The target is a type II toxin-antitoxin system RelE/ParE family toxin from Bacteroidota, or possibly one domain of it.

Target sequence: MRVNWSKAALSQLEKALDFISGQGFIDYAIEVEDGIVSRIENLPENYNIYPIDKYKNGNDGSFRAFEFNEYRVSYRIKKSEIKILRIRHTSRKPLNY

Starting nanobody, numbered sequentially along the chain: QVQLVESGGGLVQAGGSLRLSCVVSGSISSIYLMGWYRQAPGKQRELVAAINSNGKTYYVDSVKGRFTISKDNAKKTVYLQMNSLKPEDTADYFCNLLSFSSNAERVWGQGTQVTVSS

The predicted pose of the binder on its target:
């Protein structure tokens, strides 16, 4: 099972890390990056440990999310892949998708 | 693929200096954050210094004032100038970067050994 990142998720992580480091908190940006990326890399072995994503409309149980250091990571479990869908700060208004 | 090659390690007396280099090669669409980590025998790898795309820097407290991270975008190289070296700086030193291409992938080099004798 492979991890596949959407362009949206890549852009959202990049913008989050750029914002954090631009504020002068480079050590925290590294912590956020390491924590999010390591959890994503472990998903092929542990994809079912995180809750079903309550913001996904019409969720058939394949859309899940986890939160780390004030970021919510949404992903989908497919037969041969795990698709990383979006990464959003938890202080933002939640958006259904 | 992005590859990182470290060089500049070696044996040095306490109080001495070394300059580590990390050459980035391969196709790079976006580089956000580059860093130097070190790992002493039996210990976990720890961050030493980092530099972002805008040139902002970070240092762990134990190296502040002694180590300087810098980069040369034209040569695709990141440097770690290590001054006033202490035996406790003895470690294998690794550079890394976060590559934003088809995924967010942290890429590591093979490491370069620094040994500081008393």
């Amino acid at each position: 099972m492979r991890v596949n990142w959407s362009k949206a998720a890549l852009s959202q992580l990049e913008k989050a890390l750029d914002f954090i480091s631009g504020q002068g908190f480079i050590d925290y940006a590294i912590e956020v990056e390491d924590g999010i990326v390591s959890r994503i890399e472990n998903l092929p072995e542990n994809y079912n440990i995180y809750p079903i994503d309550k913001y996904k409309n019409g969720n058939d149980g394949s859309f899940r999310a986890f939160e780390f250091n004030e970021y919510r990571v949404s992903y989908r479990i497919k037969k041969s892949e795990i698709k990383i869908l979006r990464i959003r700060h938890t202080s933002r208004k939640p958006l259904n998708y | 693929q992005v590859q990182l090659v470290e060089s500049g390690g070696g044996l040095v007396q306490a109080g001495g200096s070394l300059r580590l280099s990390c050459v980035v090669s391969g196709s790079i669409s976006s580089i956000y954050l580059m860093g130097w980590y070190r790992q002493a025998p039996g210990k976990q790898r720890e961050l030493v210094a980092a530099i972002n795309s805008n040139g902002k820097t970070y240092y762990v407290d134990s190296v502040k004032g002694r180590f300087t991270i810098s980069k040369d975008n034209a040569k695709k190289t990141v440097y770690l100038q290590m001054n006033s070296l202490k035996p406790e700086d003895t470690a294998d030193y690794f550079c890394n970067l976060l590559s934003f291409s088809s995924n967010a992938e942290r890429v590591w080099g093979q490491g370069t050994q620094v040994t500081v004798s008393s």

All structures and binding outcomes here come from prediction, not measurement.

Binding to the target is examined for the p.Ser53Phe + p.Arg106Ile variant, and the predicted result is a large loss relative to the starting design. In the binder's CDR3, Arg106 forms salt bridges with target Glu33 and Asp34, while Ser53 in CDR2 only grazes target Asp18. The variant cannot be placed reliably on the target. Isoleucine cannot pair with a carboxylate, and phenylalanine adds bulk near an acidic side chain, so either may be responsible.

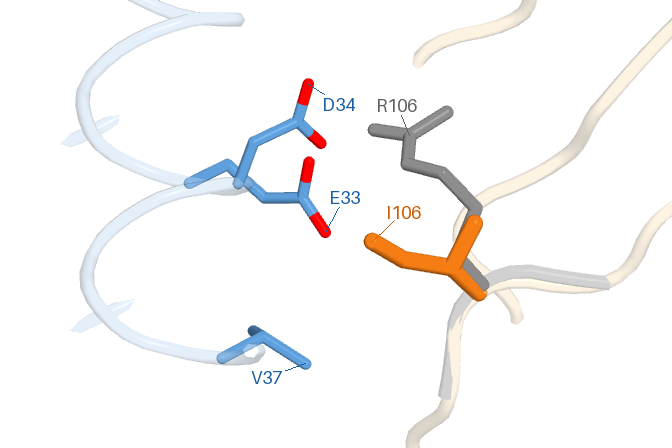
p.Arg106Ile laid onto the earlier pose near target Glu33, Asp34 and Val37, with the old side chain gray, the new one orange and target residues blue. These views use one predicted model apiece and draw its polar contacts as dashes; a bond that most other predictions lack is treated as absent in the text.

Predicted affinity after p.Tyr32Leu stands above that of the starting design. Binder Tyr32, in CDR1, rests against target Leu17 and Asp18 and hydrogen-bonds to Ser21 and the Leu17 backbone. Leucine gives up those bonds and lies against Glu14 and Asp18. Elsewhere, binder Asn52 loses its original hydrogen bond to target Ser21, but binder Leu98 reaches target Val37 and binder Asn103 bonds to the backbone of target Trp5. The smaller side chain may let CDR3 settle more closely. This variant becomes the current lead.

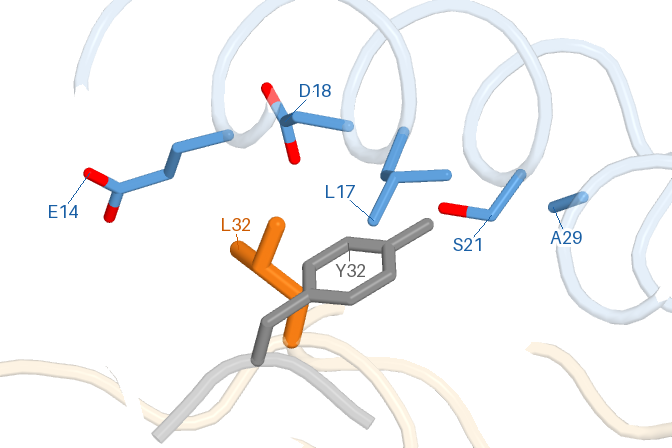
p.Tyr32Leu beside target Glu14, Leu17, Asp18 and Ser21.

For p.Tyr58Arg, the prediction is a much worse binder than the current lead. The CDR2 tyrosine lies across target Ile26 and Asp27, and with arginine no dependable complex emerges. Although arginine could in principle pair with Asp27, its long, charged side chain may be a poor cover for Ile26.

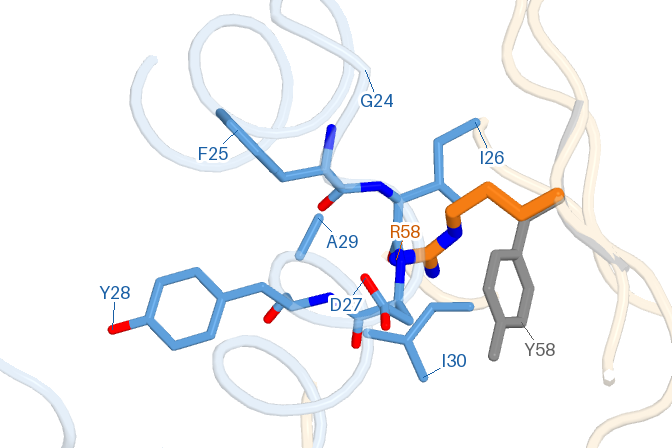
p.Tyr58Arg laid onto the earlier pose, near target Ile26, Asp27 and Ile30.

The pair p.Asn52Lys + p.Tyr58Phe is a large predicted loss for binding. In the current lead, binder Asn52 hydrogen-bonds to the backbone of target Ser21 and touches Ser21 and Ile26, while binder Tyr58 covers Ile26 and Asp27. The variant's position on the target is uncertain. Lysine may be too long for the snug site at 52, but the loss of the tyrosine hydroxyl could also contribute.

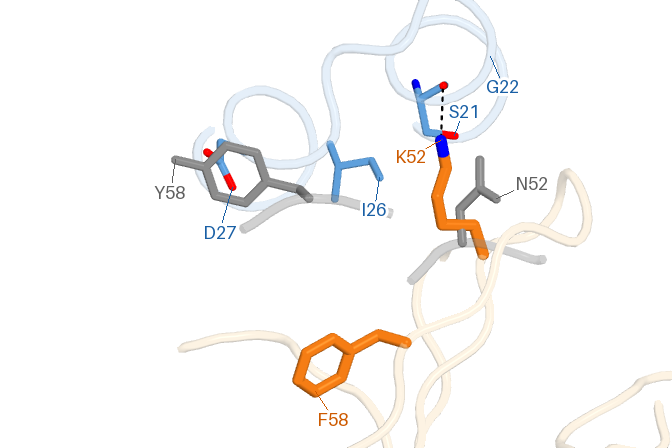
p.Asn52Lys + p.Tyr58Phe with target Ser21, Gly22, Ile26 and Asp27.

Once p.Ser102Met is made, the binder is expected to grip the target far more loosely than the current lead does. Ser102, in CDR3, makes only glancing contact with target Trp5 and Leu10. Methionine might seem suited to those hydrophobic neighbors, yet modelling finds no convincing way to bind. The contacts do not explain this; the loop may need a small or polar residue here.

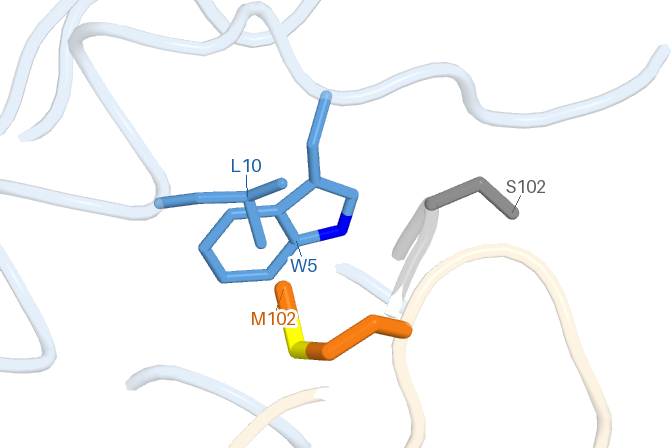
p.Ser102Met laid onto the earlier pose, next to target Trp5 and Leu10.

For the p.Arg106Pro variant, the computed result is a large loss of binding relative to the current lead. Binder Arg106 lies along target Glu33 and pairs its charge with Glu33 and Asp34. With proline, no trustworthy arrangement is found. The substitution removes the positive charge and also constrains the backbone, and both effects could unsettle CDR3.

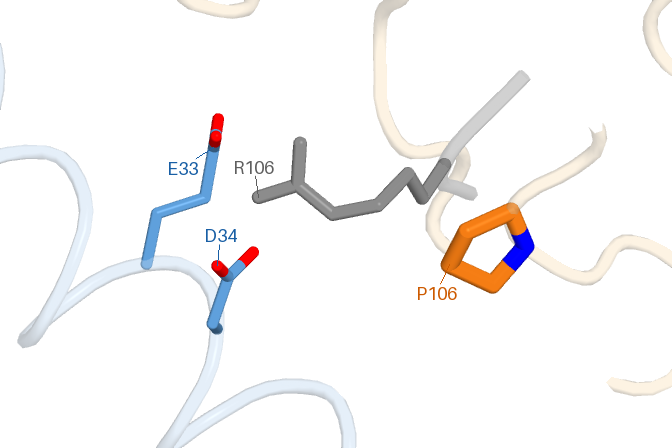
p.Arg106Pro opposite target Glu33 and Asp34.

Modelled affinity after p.Lys56Leu + p.Tyr58Asn stands about level with that of the current lead, which is retained. In CDR2, Lys56 hydrogen-bonds to the backbone of target Gly22, whereas leucine simply rests against that residue. Binder Asn58 keeps the tyrosine's contact with target Ile26 and makes a hydrogen bond to Asp27. An aromatic ring is therefore dispensable at 58, at least alongside Leu56, though opposing effects of the substitutions could be cancelling.

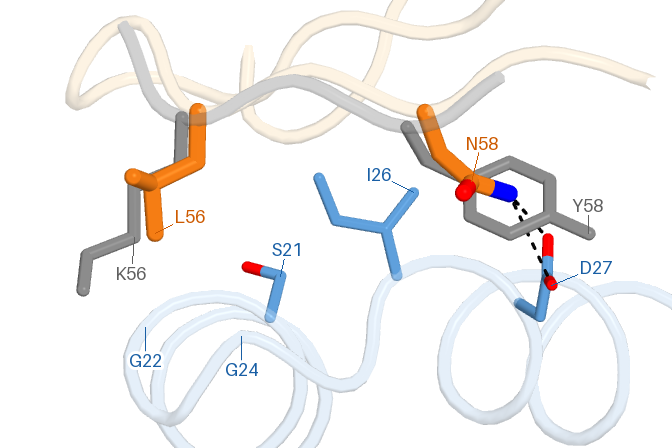
p.Lys56Leu + p.Tyr58Asn with target Gly22, Ile26 and Asp27.

With p.Lys56Asp + p.Arg106Lys, the prediction is a better binder. Binder Asp56 gives up the lysine's bond to the backbone of target Gly22 and only brushes Ser21 and Ile26. Binder Lys106 keeps the salt bridge to target Asp34, loses the arginine's contacts with Glu33 and lies against Val37. Lysine plausibly suits this site by offering a charged tip to the acid and a hydrocarbon stem to the valine. Neither substitution can be credited alone, and both pass into the new current lead.

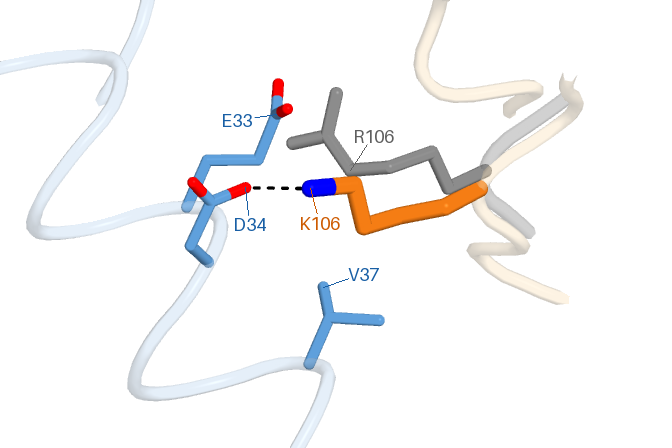
p.Arg106Lys among target Glu33, Asp34 and Val37.

The substitution p.Phe100Tyr is a predicted loss for binding. Phe100, in CDR3, sits against target Leu13 and Glu14, whereas tyrosine meets Leu10 and Leu13. Other contacts suffer too: binder Leu32 leaves target Asp18, and binder Asn52 loses both Ile26 and its bond to the Ser21 backbone. Accommodating a hydroxyl beside these leucines may nudge the binder enough to loosen CDR1 and CDR2.

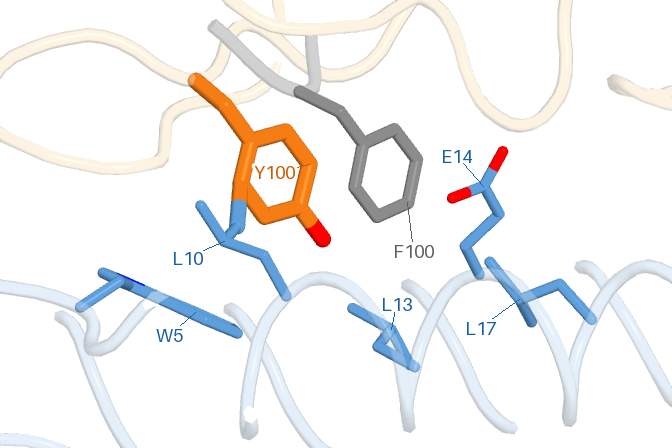
p.Phe100Tyr near target Leu10, Leu13 and Glu14.

Once p.Leu32Phe + p.Leu98Ile is made, the modelled binder holds the target much more loosely than the current lead does. Binder Leu32 normally contacts target Glu14 and Asp18, and binder Leu98, in CDR3, contacts Glu33 and Val37. The variant yields no reliable complex. Both positions stay hydrophobic, which suggests that shape matters, but the ring at 32 and the shifted branch at 98 cannot be judged separately.

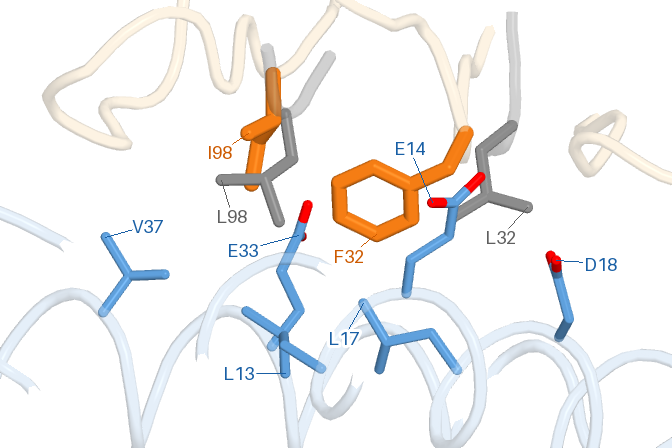
p.Leu32Phe + p.Leu98Ile with target Glu14, Asp18, Glu33 and Val37.

Binding is examined for the p.Leu33Asp variant, and the predicted result is a large loss against the current lead. Leu33, in CDR1, nestles against target Ala29 and Ile30, and with aspartate the binding mode is unresolved. A carboxylate would be costly to bury on this nonpolar patch, and nearby target Glu33 may repel it.

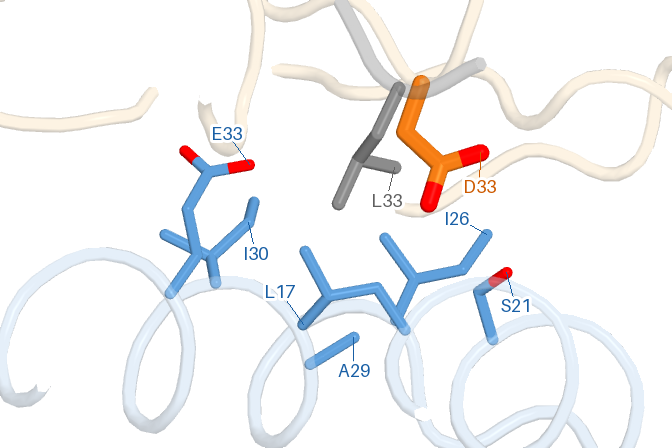
p.Leu33Asp laid onto the earlier pose, near target Ala29, Ile30 and Glu33.

Computed affinity after p.Phe100Val stands far below that of the current lead. The binder's phenylalanine covers target Leu13 and Glu14, and the valine variant finds no credible placement. Valine is hydrophobic but probably too short to fill the same space. Together with the tyrosine result, this points to a preference for a large, wholly nonpolar side chain.

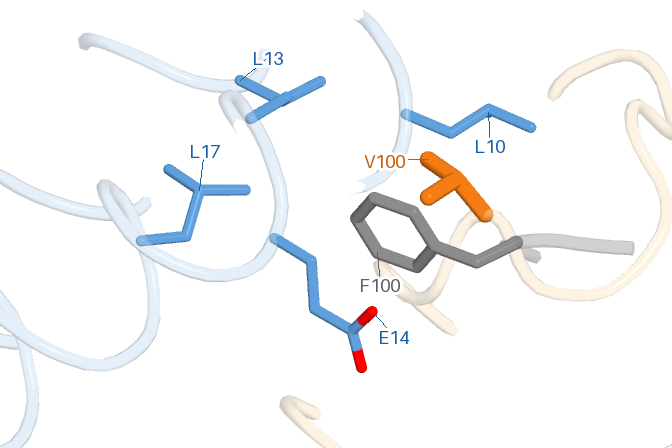
p.Phe100Val laid onto the earlier pose, facing target Leu10, Leu13, Glu14 and Leu17.

For p.Ser101Val, modelling indicates a much worse binder. Ser101, in CDR3, has only marginal contact with target Leu10, yet its replacement leaves the complex poorly defined. So light a contact does not account for the result. As at position 102, serine may serve the conformation of the loop more than the interface itself.

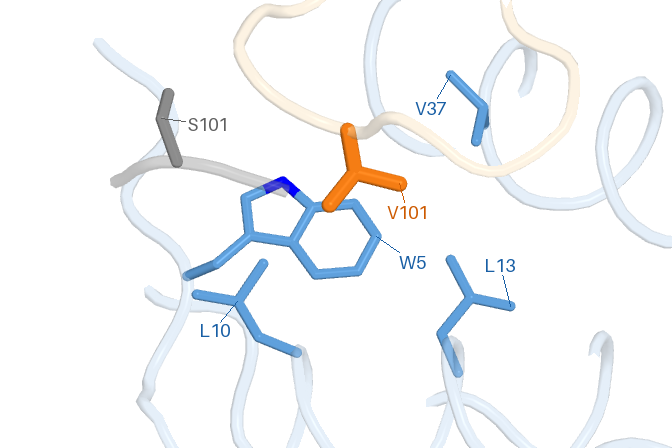
p.Ser101Val laid onto the earlier pose, near target Trp5, Leu10 and Leu13.

The combination p.Leu32Ile + p.Lys106Gly is a large computed loss for binding. In the current lead, binder Leu32 lies against target Glu14 and Asp18, and binder Lys106 bridges to Asp34 while touching Val37. No secure placement is found for the variant. Glycine can supply neither of the lysine's interactions, which fits the other losses seen when 106 is uncharged, but isoleucine's different branching at 32 may share the cost.

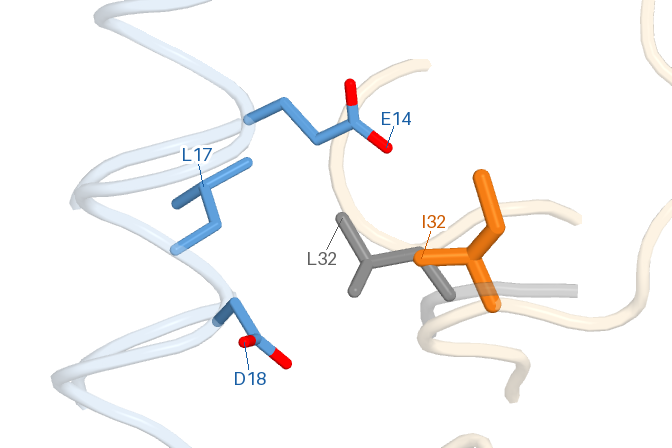
p.Leu32Ile laid onto the earlier pose, beside target Glu14, Leu17 and Asp18.

Once p.Leu33Ile + p.Asn103Phe is made, the binder is predicted to grip the target far less tightly than the current lead does. Binder Leu33 contacts target Ala29 and Ile30. Binder Asn103, in CDR3, rests on target Trp5 and hydrogen-bonds to the backbone of Val3 and Trp5, along a strand. The variant's pose is indeterminate. A phenylalanine side chain cannot make those bonds, although this pair alone does not show which substitution is responsible.

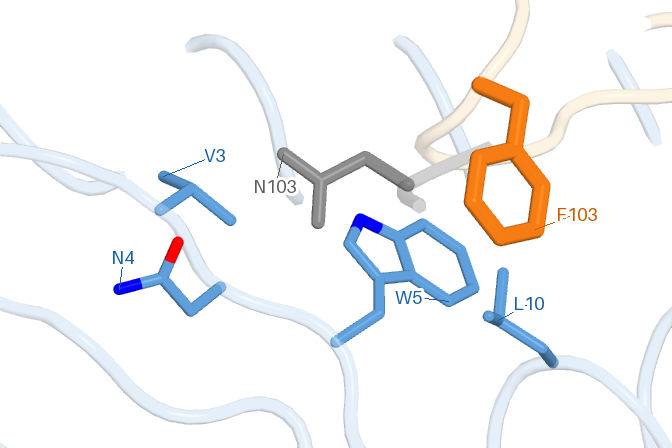
p.Asn103Phe laid onto the earlier pose, along target Val3, Asn4 and Trp5.

For the p.Leu32Met variant, the predicted result is weaker binding than in the current lead. Where leucine touches target Glu14 and Asp18, methionine reaches Leu10, Leu13, Glu14 and Leu17, and the binder shifts. Binder Leu33 and the framework's Leu47 gain contact with target Ile26, as does binder Ala50. However, Leu47 leaves target Ile30, and binder Asn52 loses Ile26 and its bond to the Ser21 backbone. The longer side chain appears to gain local contact at the expense of the overall fit.

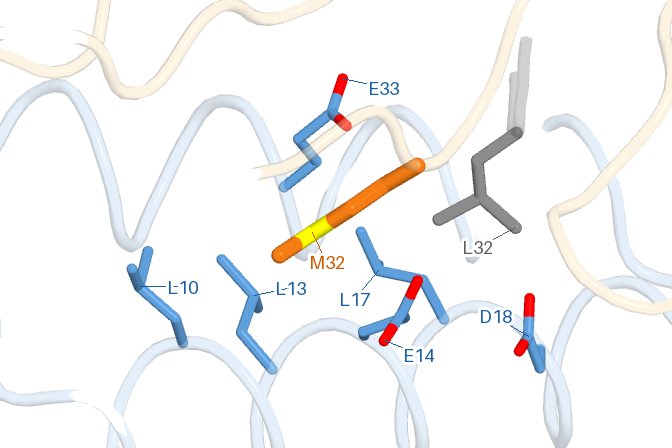
p.Leu32Met among target Leu10, Leu13, Glu14, Leu17 and Asp18.

Predicted affinity after p.Leu33Ile stands above that of the current lead. Binder Ile33 keeps the contact with target Ile30 and exchanges Ala29 for Ser21, while neighboring binder Leu32 gains target Leu17. Branching closer to the backbone seems to seat CDR1 better while keeping the site nonpolar. Since this substitution helps by itself, the loss in its earlier pairing most likely comes from p.Asn103Phe. The variant becomes the current lead.

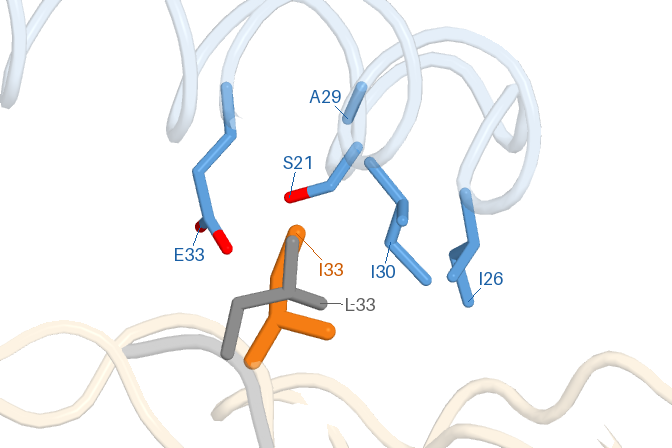
p.Leu33Ile near target Ser21, Ala29 and Ile30.

The substitution p.Ala104Pro is a large predicted loss for binding. Ala104, in CDR3, touches target Trp5; proline keeps that contact and adds Val37, but the binder moves. Binder Leu32 trades target Asp18 for Leu13, binder Ile33 trades Ser21 for Leu17 and Ile26, and binder Ser30 loses its hydrogen bond to target Glu14. The rigid ring may reshape CDR3 and pull CDR1 out of register.

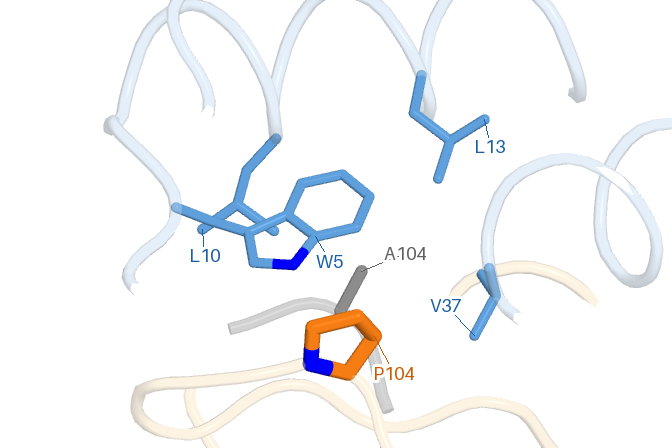
p.Ala104Pro beside target Trp5 and Val37.

The best design overall carries p.Tyr32Leu + p.Leu33Ile + p.Lys56Asp + p.Arg106Lys. It is predicted to bind far better than the starting nanobody, and its interface is modelled with confidence.

Final sequence: QVQLVESGGGLVQAGGSLRLSCVVSGSISSILIMGWYRQAPGKQRELVAAINSNGDTYYVDSVKGRFTISKDNAKKTVYLQMNSLKPEDTADYFCNLLSFSSNAEKVWGQGTQVTVSS

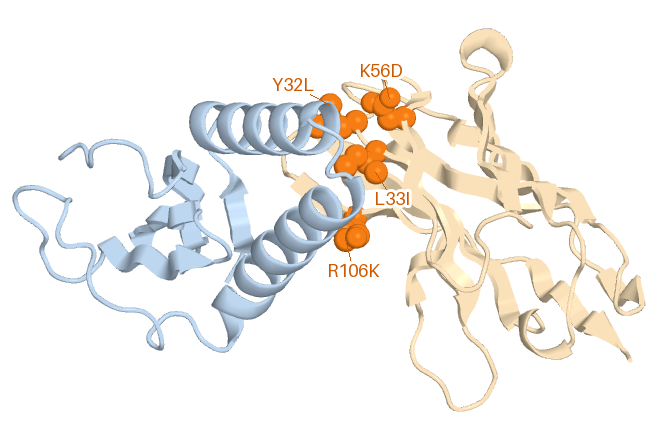
The final complex, with the target pale blue, the binder pale orange and the side chains that differ from the start shown as orange spheres.

Against this target, the predictions favor closely fitted nonpolar side chains on the helices. Binder position 32 does best with leucine, against target Glu14, Leu17 and Asp18, and position 33 with isoleucine, against Ser21 and Ile30. Phenylalanine is preferred at 100, over target Leu13 and Glu14. Binder Leu47 on target Ile30 and binder Leu98 on Glu33 and Val37 complete this surface, though neither is varied alone.

Polar contacts surround that core. The predictions favor a positive charge at binder position 106, where lysine pairs with both target Glu33 and Asp34 in the final model, and asparagine at 103 for the backbone of target Val3 and Trp5. Binder Ser30 bonds to target Glu14, and binder Asn52 to the backbone of target Ser21. Binder position 58 covers target Ile26 and Asp27 with tyrosine, or with asparagine when paired with Leu56, while position 56 appears comparatively permissive.

The predictions disfavor a negative charge at binder position 33, arginine at 58, tyrosine or valine at 100, hydrophobic replacements for the serines at 101 and 102, and proline at 104 or 106. They also count against extra local contacts that displace the rest of the binder, as with methionine at 32.